The starting design is a 65-residue minibinder that lays two helices, joined by a short loop, against a lipocalin-like domain-containing protein from a Marinimicrobia bacterium.

Target sequence: MKLFTILFTLMMMSCTISNESVINGAWQYVSGNYKSDDSTTNITSDDVKSIKIYSNNHYSLITQFVSSDNFFAHSGLFNLDGESYTESFKIHKNTEKIGKSETFRYELNNNQLIISNDYMREVWEKIEE

Starting binder: SLEEIIKKGERILRSAEVQITLIYHYQGNGNPVSPSVIRAFAEVLEEARRDLEEVKKELEELAAQ

Computed backbone of the complex, before any changes:
Amino acid sequence: MKLFTILFTLMMMSCTISNESVINGAWQYVSGNYKSDDSTTNITSDDVKSIKIYSNNHYSLITQFVSSDNFFAHSGLFNLDGESYTESFKIHKNTEKIGKSETFRYELNNNQLIISNDYMREVWEKIEE
Amino acid sequence: SLEEIIKKGERILRSAEVQITLIYHYQGNGNPVSPSVIRAFAEVLEEARRDLEEVKKELEELAAQ
């Protein structure tokens, strides 16, 4: 294999920014659309303050609700595989979730993270340093 | 003022709605619903009940003036 071919291949690999690298950091909840049988609920950052932090293969989430003392929180491992985003729960407010996982589709655009399945779509924004 | 008390009540109801919605969808598959999820629903409703009782007392006090 010629030296230029090896160098070009390594350059192409190093110029590719992985989604695992892009997702690292802190993200804030912007909005969500949630469907059930006959209803759709739209939730925004006026209803919910939520921060999700990704570092390497770990994530942490804390959510606070308007006019409530309740918190919702979970953390664990995450994985990106193609268009799939999986959270594997190590710590969770709902303790029966510990040891389980959830998989969603994801999109990552311009400091925006969208997480979805057939019943929900959430928009998150990168928190600027 | 009456408007402030009504807004407080509306925010309590909205917060309960938001929490229930998110608990339902974050349990993942919707079925089966675990005991801890059921307790989370009950916790949200009990908080709302306590907070609305305070709003009700504020309204009753206003009406007595």

The first helix supplies most of the packing, setting Val18, Thr21 and Leu22 on a hydrophobic patch formed by the target's Tyr34, Ile43 and Phe65. The second helix makes more polar contacts, reaching the target around Ser68 and Lys93.

Every structure here is modelled, and every outcome is a computed prediction rather than a measurement. Each design is built on the best one so far, called the baseline, and compared with it.

## Design 1: V18L+S36H+E47Q

V18L+S36H+E47Q is predicted to be very harmful, and the binder can no longer be placed reliably. In the baseline, Val18 nestles against the target's Ile43, Asp47 and Phe65. Binder Ser36 hydrogen-bonds to target Glu96, and binder Glu47 to target Ser68 and Asn70. Larger side chains at 18 and 36 may crowd these sites, but the three effects cannot be separated.

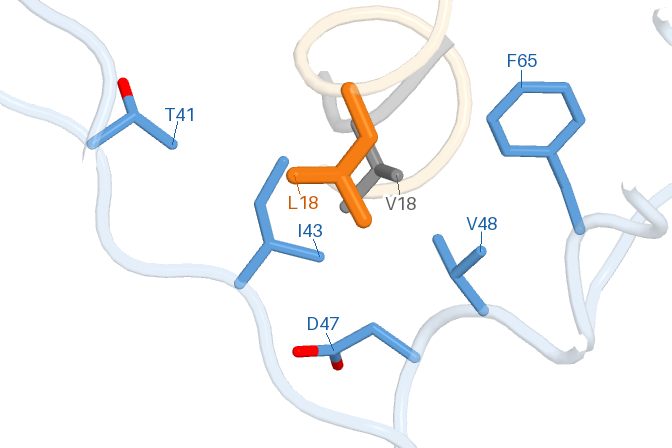
V18L, with the old side chain in gray, the new one in orange, and target residues including Ile43, Asp47 and Phe65 in blue. Here and below, any dashes link polar atoms that lie close in one sampled model; some don't hold up in repeat predictions, and the text doesn't count them.

## Design 2: G28F

G28F is predicted to be neutral. Gly28, in the binder's loop, only grazes the target's Lys97 and Glu102, and phenylalanine finds no lasting partner there. The ring seems to have nothing to bury itself against, and the edit is not kept.

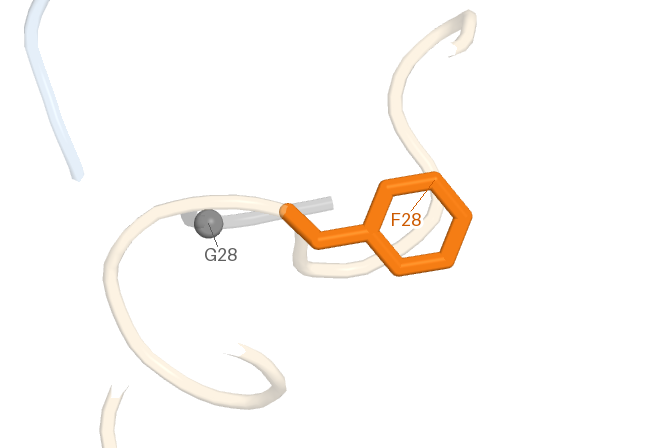
G28F, with the old binder laid onto the new pose and no target residue near enough to draw.

## Design 3: R11K+Q19K+P35K

R11K+Q19K+P35K ranks worse. Gln19, on the first helix, rests on the target's Phe65 and hydrogen-bonds to its Ser68 and Asn70. Lysine loses the Asn70 bond, perhaps because it can only donate hydrogen bonds, whereas an amide also accepts them. Binder positions 11 and 35 hardly meet the target, though their edits could still contribute.

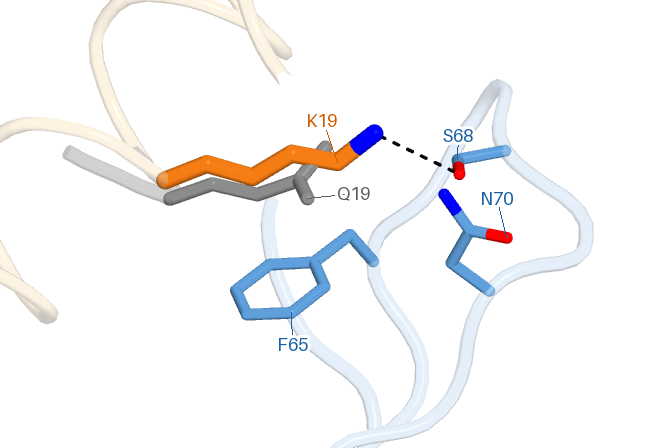
Q19K beside the target's Phe65, Ser68 and Asn70.

## Design 4: S15N+N29P+V33P

S15N+N29P+V33P is predicted to be deleterious. The binder's Ser15 hydrogen-bonds to the backbone of target Val66, while asparagine keeps only the packing against target Ser67. A small hydroxyl may fit this spot better. In the binder's loop, Pro29 gains a contact with target Tyr119, and position 33 stays clear of the interface.

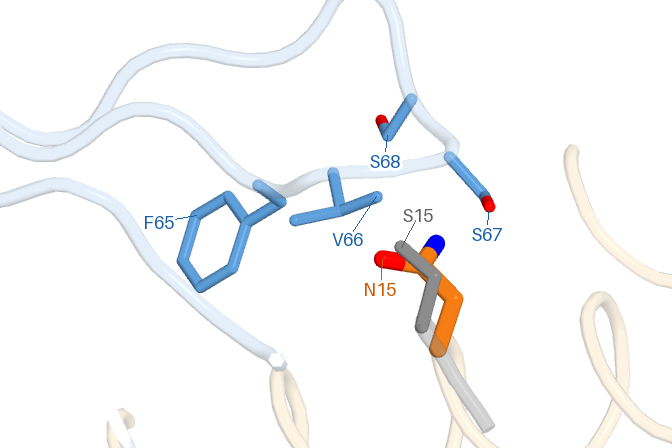
S15N and the target stretch from Phe65 to Ser68.

## Design 5: L22F+E43D+E47F

L22F+E43D+E47F ranks worse. The binder's Phe22 touches more of the target than leucine does, adding Tyr29, Val48 and Thr63. On the second helix, however, the shorter Asp43 loses the salt bridge to target Lys93, and Phe47 can only lean on the loop that glutamate hydrogen-bonds to. The polar losses may outweigh the extra packing, or the ring itself may fit poorly.

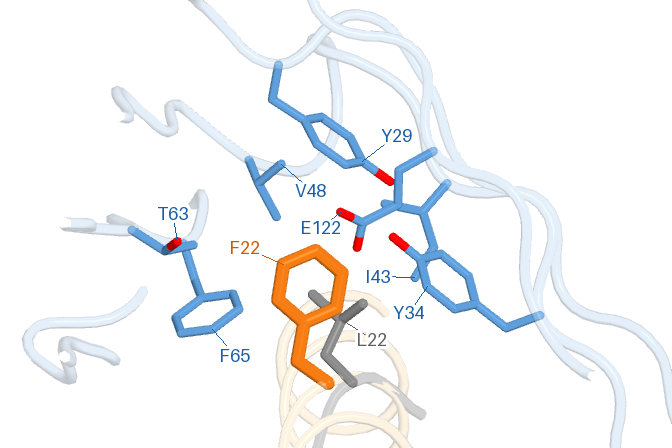
L22F among target residues including Tyr29, Tyr34, Ile43 and Phe65.

## Design 6: R11K+G28M+P35S

R11K+G28M+P35S is predicted to be harmless, and the baseline stays. The binder's Lys11 skims target Ser67 just as arginine does, while Met28 and Ser35 form no persistent contacts. Tolerance at 11 and 35 points toward Q19K as the trouble in design 3, although position 35 receives a different residue there.

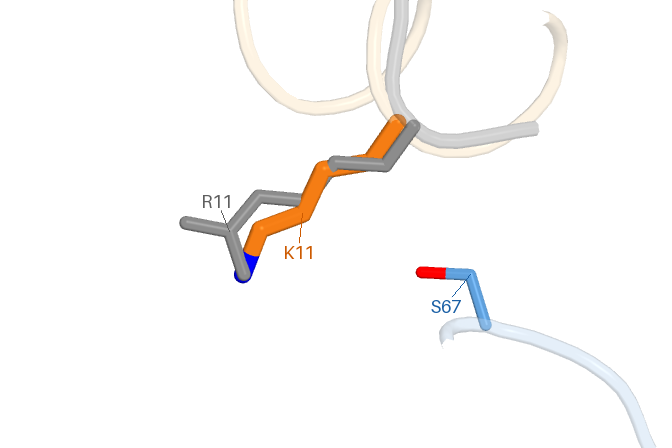
R11K near the target's Ser67.

## Design 7: R11E+L22Y+A40P

R11E+L22Y+A40P ranks far worse, with no dependable bound arrangement to inspect. Tyrosine at binder position 22 would push a bulky, polar-tipped ring into the hydrophobic patch. The binder's Arg11 and Ala40 are only marginal contacts, but proline lacks a backbone NH and could disrupt the second helix. Either explanation is plausible.

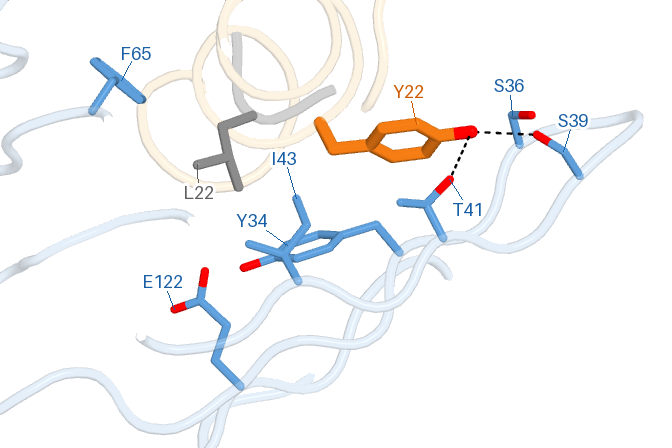
L22Y with target residues including Tyr34, Ile43 and Phe65.

## Design 8: R14H+V18L+L22Y

R14H+V18L+L22Y is predicted to be strongly deleterious, and the binder's placement is again uncertain. Its original Arg14 forms a salt bridge with target Asp47 and a hydrogen bond to the backbone of target Asn42, a job poorly suited to short, mostly uncharged histidine. V18L and L22Y each recur from an earlier large drop, hinting that the patch has little spare room, though neither is tested alone.

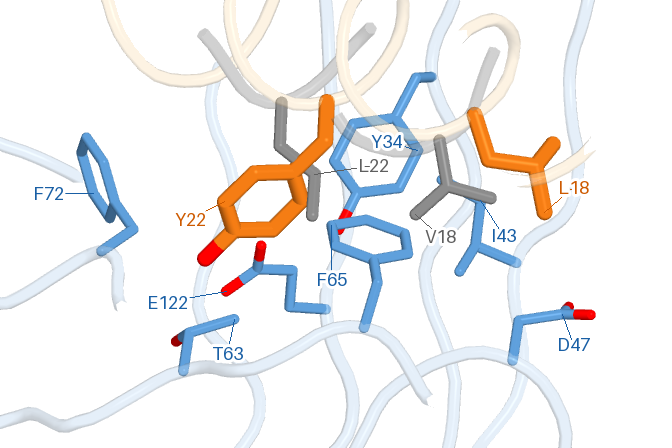
L22Y and V18L with target residues including Tyr34, Ile43, Asp47 and Phe65.

## Design 9: R11E+S15M+T21I

R11E+S15M+T21I is predicted to be harmful. The binder's Met15 lies against target Asp47 and Phe65 but gives up serine's bond to the Val66 backbone, echoing design 4. That loss is a reasonable suspect, since binder Ile21 keeps threonine's partners and Glu11 sheds only a glancing contact.

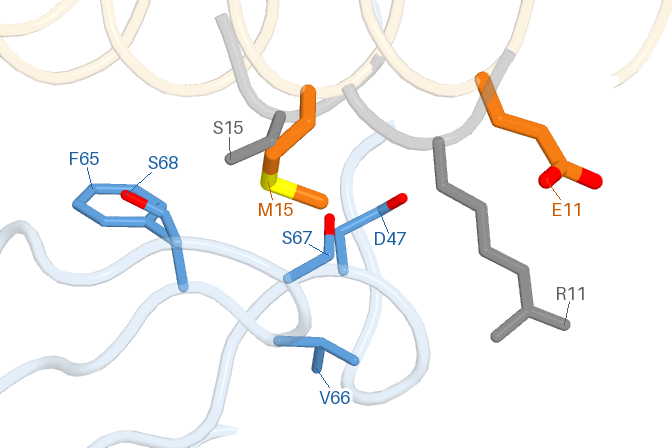
S15M and R11E with the target's Asp47 and Phe65 through Ser68.

## Design 10: E17N

E17N ranks about the same as the baseline and is not carried forward. Both glutamate and asparagine merely brush the target's Thr41, so the negative charge at this first-helix position appears dispensable.

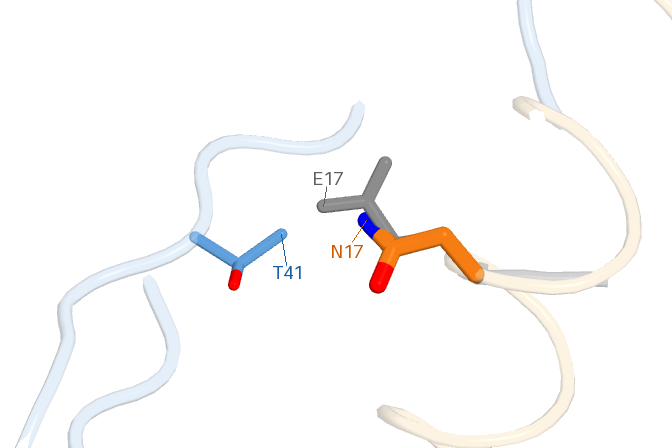
E17N next to the target's Thr41.

## Design 11: E17K+H25N+N29P

E17K+H25N+N29P is predicted to be beneficial and becomes the baseline. Near the end of the first helix, His25 contacts the target's Tyr34 and Lys35. Asparagine keeps Tyr34 and trades Lys35 for packing against target Met120 and a hydrogen bond to the backbone of target Tyr119.

The binder's Pro29 also settles against Tyr119, while Lys17 remains peripheral. Engaging this part of the target may explain the gain, but N29P also appears in design 4, so it does not guarantee an improvement.

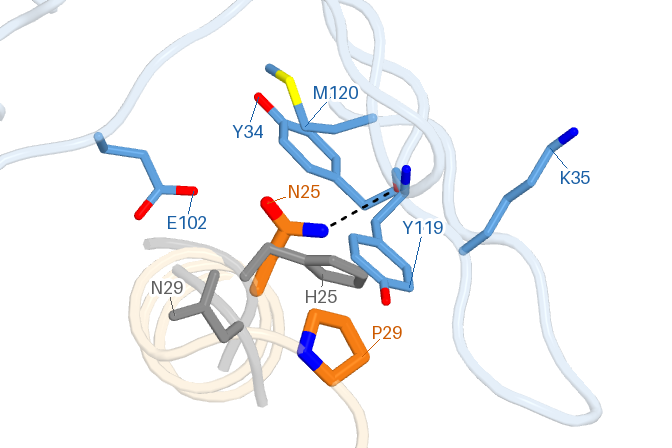
H25N and N29P with the target's Tyr34, Lys35, Glu102, Tyr119 and Met120.

## Design 12: R14Q+R39F+A40N

R14Q+R39F+A40N ranks worse than the new baseline. The binder's Gln14 hydrogen-bonds to target Asp47, but the salt bridge and the bond to target Asn42 are gone. On the second helix, Asn40 picks up the target's Lys93 and Asn94, and position 39 stays out of contact. The added contacts apparently fail to make up for the losses.

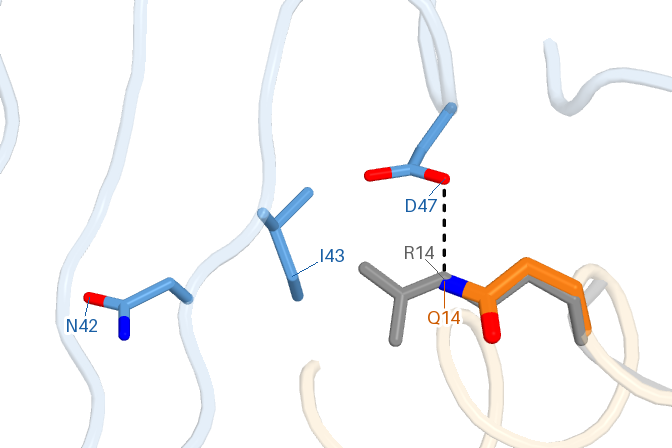
R14Q beside the target's Asn42, Ile43 and Asp47.

## Design 13: L22H+V37I+E47R

L22H+V37I+E47R is predicted to be very harmful. The binder's Glu47 sits near the like-charged target Asp69, and arginine turns that pairing into a salt bridge, but forfeits glutamate's hydrogen bonds. Meanwhile, the more polar histidine at 22 keeps target Phe65 and loses Tyr34 and Ile43. These losses probably outweigh both the new bridge and the packing of binder Ile37 against target Asn94.

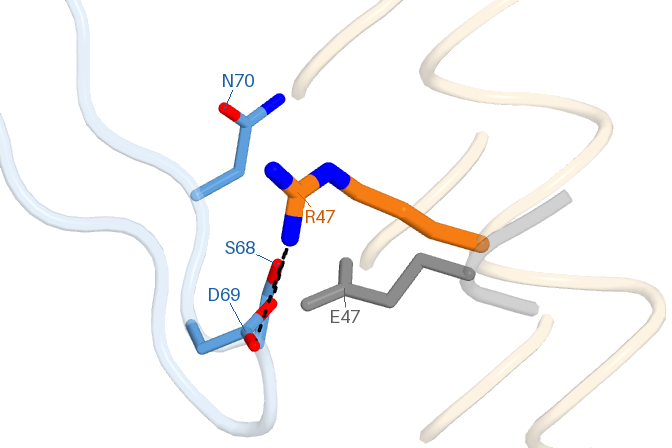
E47R with the target's Ser68, Asp69 and Asn70.

## Design 14: D51N

D51N is predicted to be helpful and joins the baseline. The contacts do not explain why, as this second-helix position scarcely reaches target Ser67 either way. One possibility is that removing a negative charge eases longer-range repulsion from the target loop carrying Asp69.

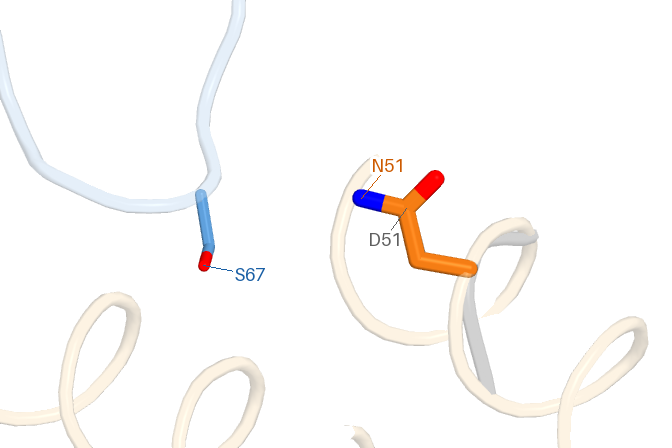
D51N near the target's Ser67.

## Design 15: F41Y

F41Y is predicted to be neutral, leaving the baseline unchanged. Neither ring makes a lasting target contact from this spot on the second helix. A few contacts shift around binder positions 25 and 26, with no evident net effect.

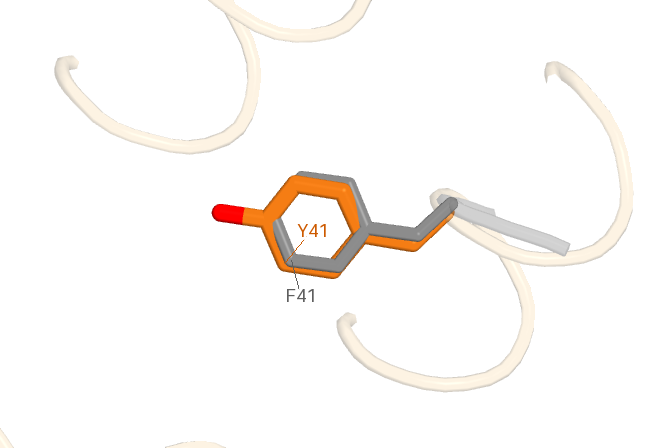
F41Y, with no target residue close enough to draw.

## Design 16: Y26D+S34V+F41Y

Y26D+S34V+F41Y ranks better, and all three edits are kept. At the end of the first helix, Asp26 retains tyrosine's contact with target Phe72, gives up target Glu122 and hydrogen-bonds to target His92, while its backbone bonds to target Lys97. A small acid may suit a site flanked by histidine and lysine.

The binder's Val34 rests against target Glu96 as serine does, and its Asn25 loses hydrogen bonds to the target backbone. Since F41Y alone is neutral, Y26D or S34V is the likelier source of the gain.

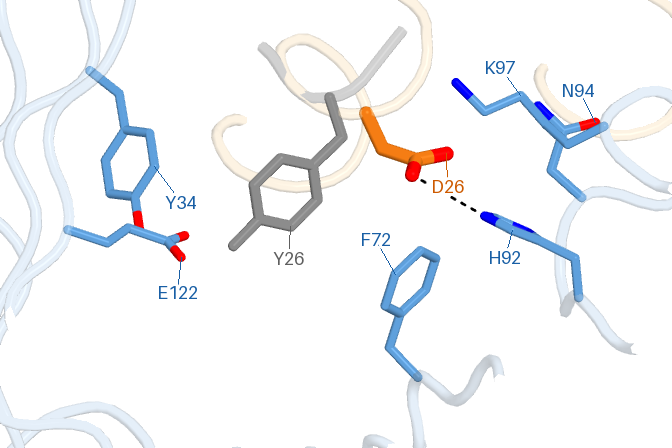
Y26D among target residues including Phe72, His92, Lys97 and Glu122.

## Design 17: D26I+S36K+E43W

D26I+S36K+E43W is predicted to be severely deleterious. Each edit removes a polar link to the target: Asp26 to His92, Ser36 to Asn94 and Glu96, and Glu43 to Lys93. None of the replacements holds a contact, and the binder shifts, bringing its Ile23 onto target Phe65 and Phe72. Together, those polar links probably help set the binder's orientation.

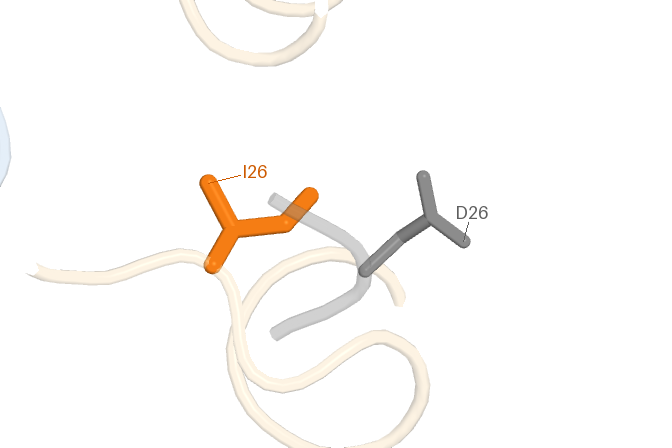
D26I, with the old binder laid onto the new pose and no target residue within drawing range.

## Design 18: R14Q+S15L+V37Q

R14Q+S15L+V37Q ranks far worse. The binder's Gln14 all but lets go of target Asp47, and its Leu15 exchanges the bond to the target's Val66 backbone for packing against Phe65 and Ser68. Binder Gln19 also loses its bond to Ser68, while Gln37 finds no partner. As in design 9, added hydrophobic contact at 15 seems a poor substitute for serine's hydrogen bond.

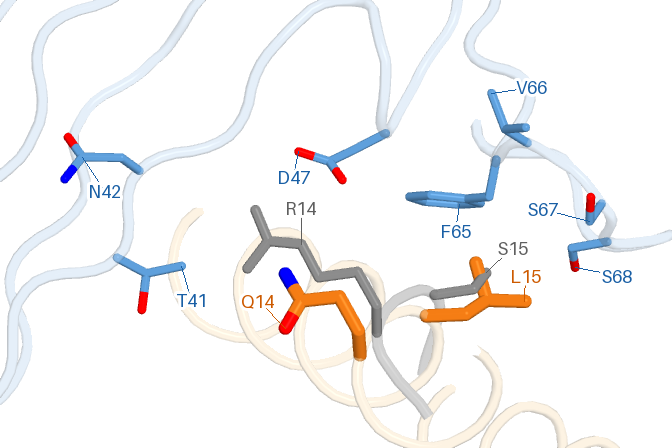
S15L and R14Q with target residues including Asn42, Asp47, Phe65, Val66 and Ser68.

## The final design

Design 16 is the best overall and ranks far better than the start. It carries E17K+H25N+Y26D+N29P+S34V+F41Y+D51N.

Final binder: SLEEIIKKGERILRSAKVQITLIYNDQGPGNPVVPSVIRAYAEVLEEARRNLEEVKKELEELAAQ

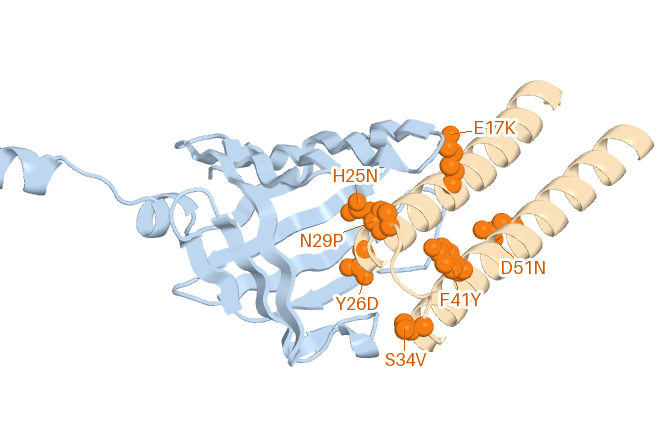
The final complex, with the target in pale blue, the binder in pale orange, and side chains that differ from the start as orange spheres.

## What this target wants

The predictions favor modestly sized side chains over the target's Tyr34, Ile43 and Phe65, supplied by the binder's Val18, Thr21 and Leu22. Around them, they favor well-placed polar groups. On the first helix, that means Arg14 for target Asp47, a small Ser15 for the target's Val66 backbone, and the amide of Gln19 for target Ser68 and Asn70. On the second, Ser36 serves target Asn94 and Glu96, Glu43 reaches target Lys93, and Glu47 bonds to the target's Ser68 loop.

The predicted gains come away from the central patch: small polar residues at binder positions 25 and 26, proline at 29 against target Tyr119, and an uncharged amide at 51. Only the last improves the ranking as a lone edit, so the other preferences are inferred from combinations.

Binder positions 11, 17, 28, 35 and 41 tolerate at least some change. The predictions argue against extra bulk at 18, rings at 22, proline in the middle of the second helix, and trading established hydrogen bonds or salt bridges for more hydrophobic contact.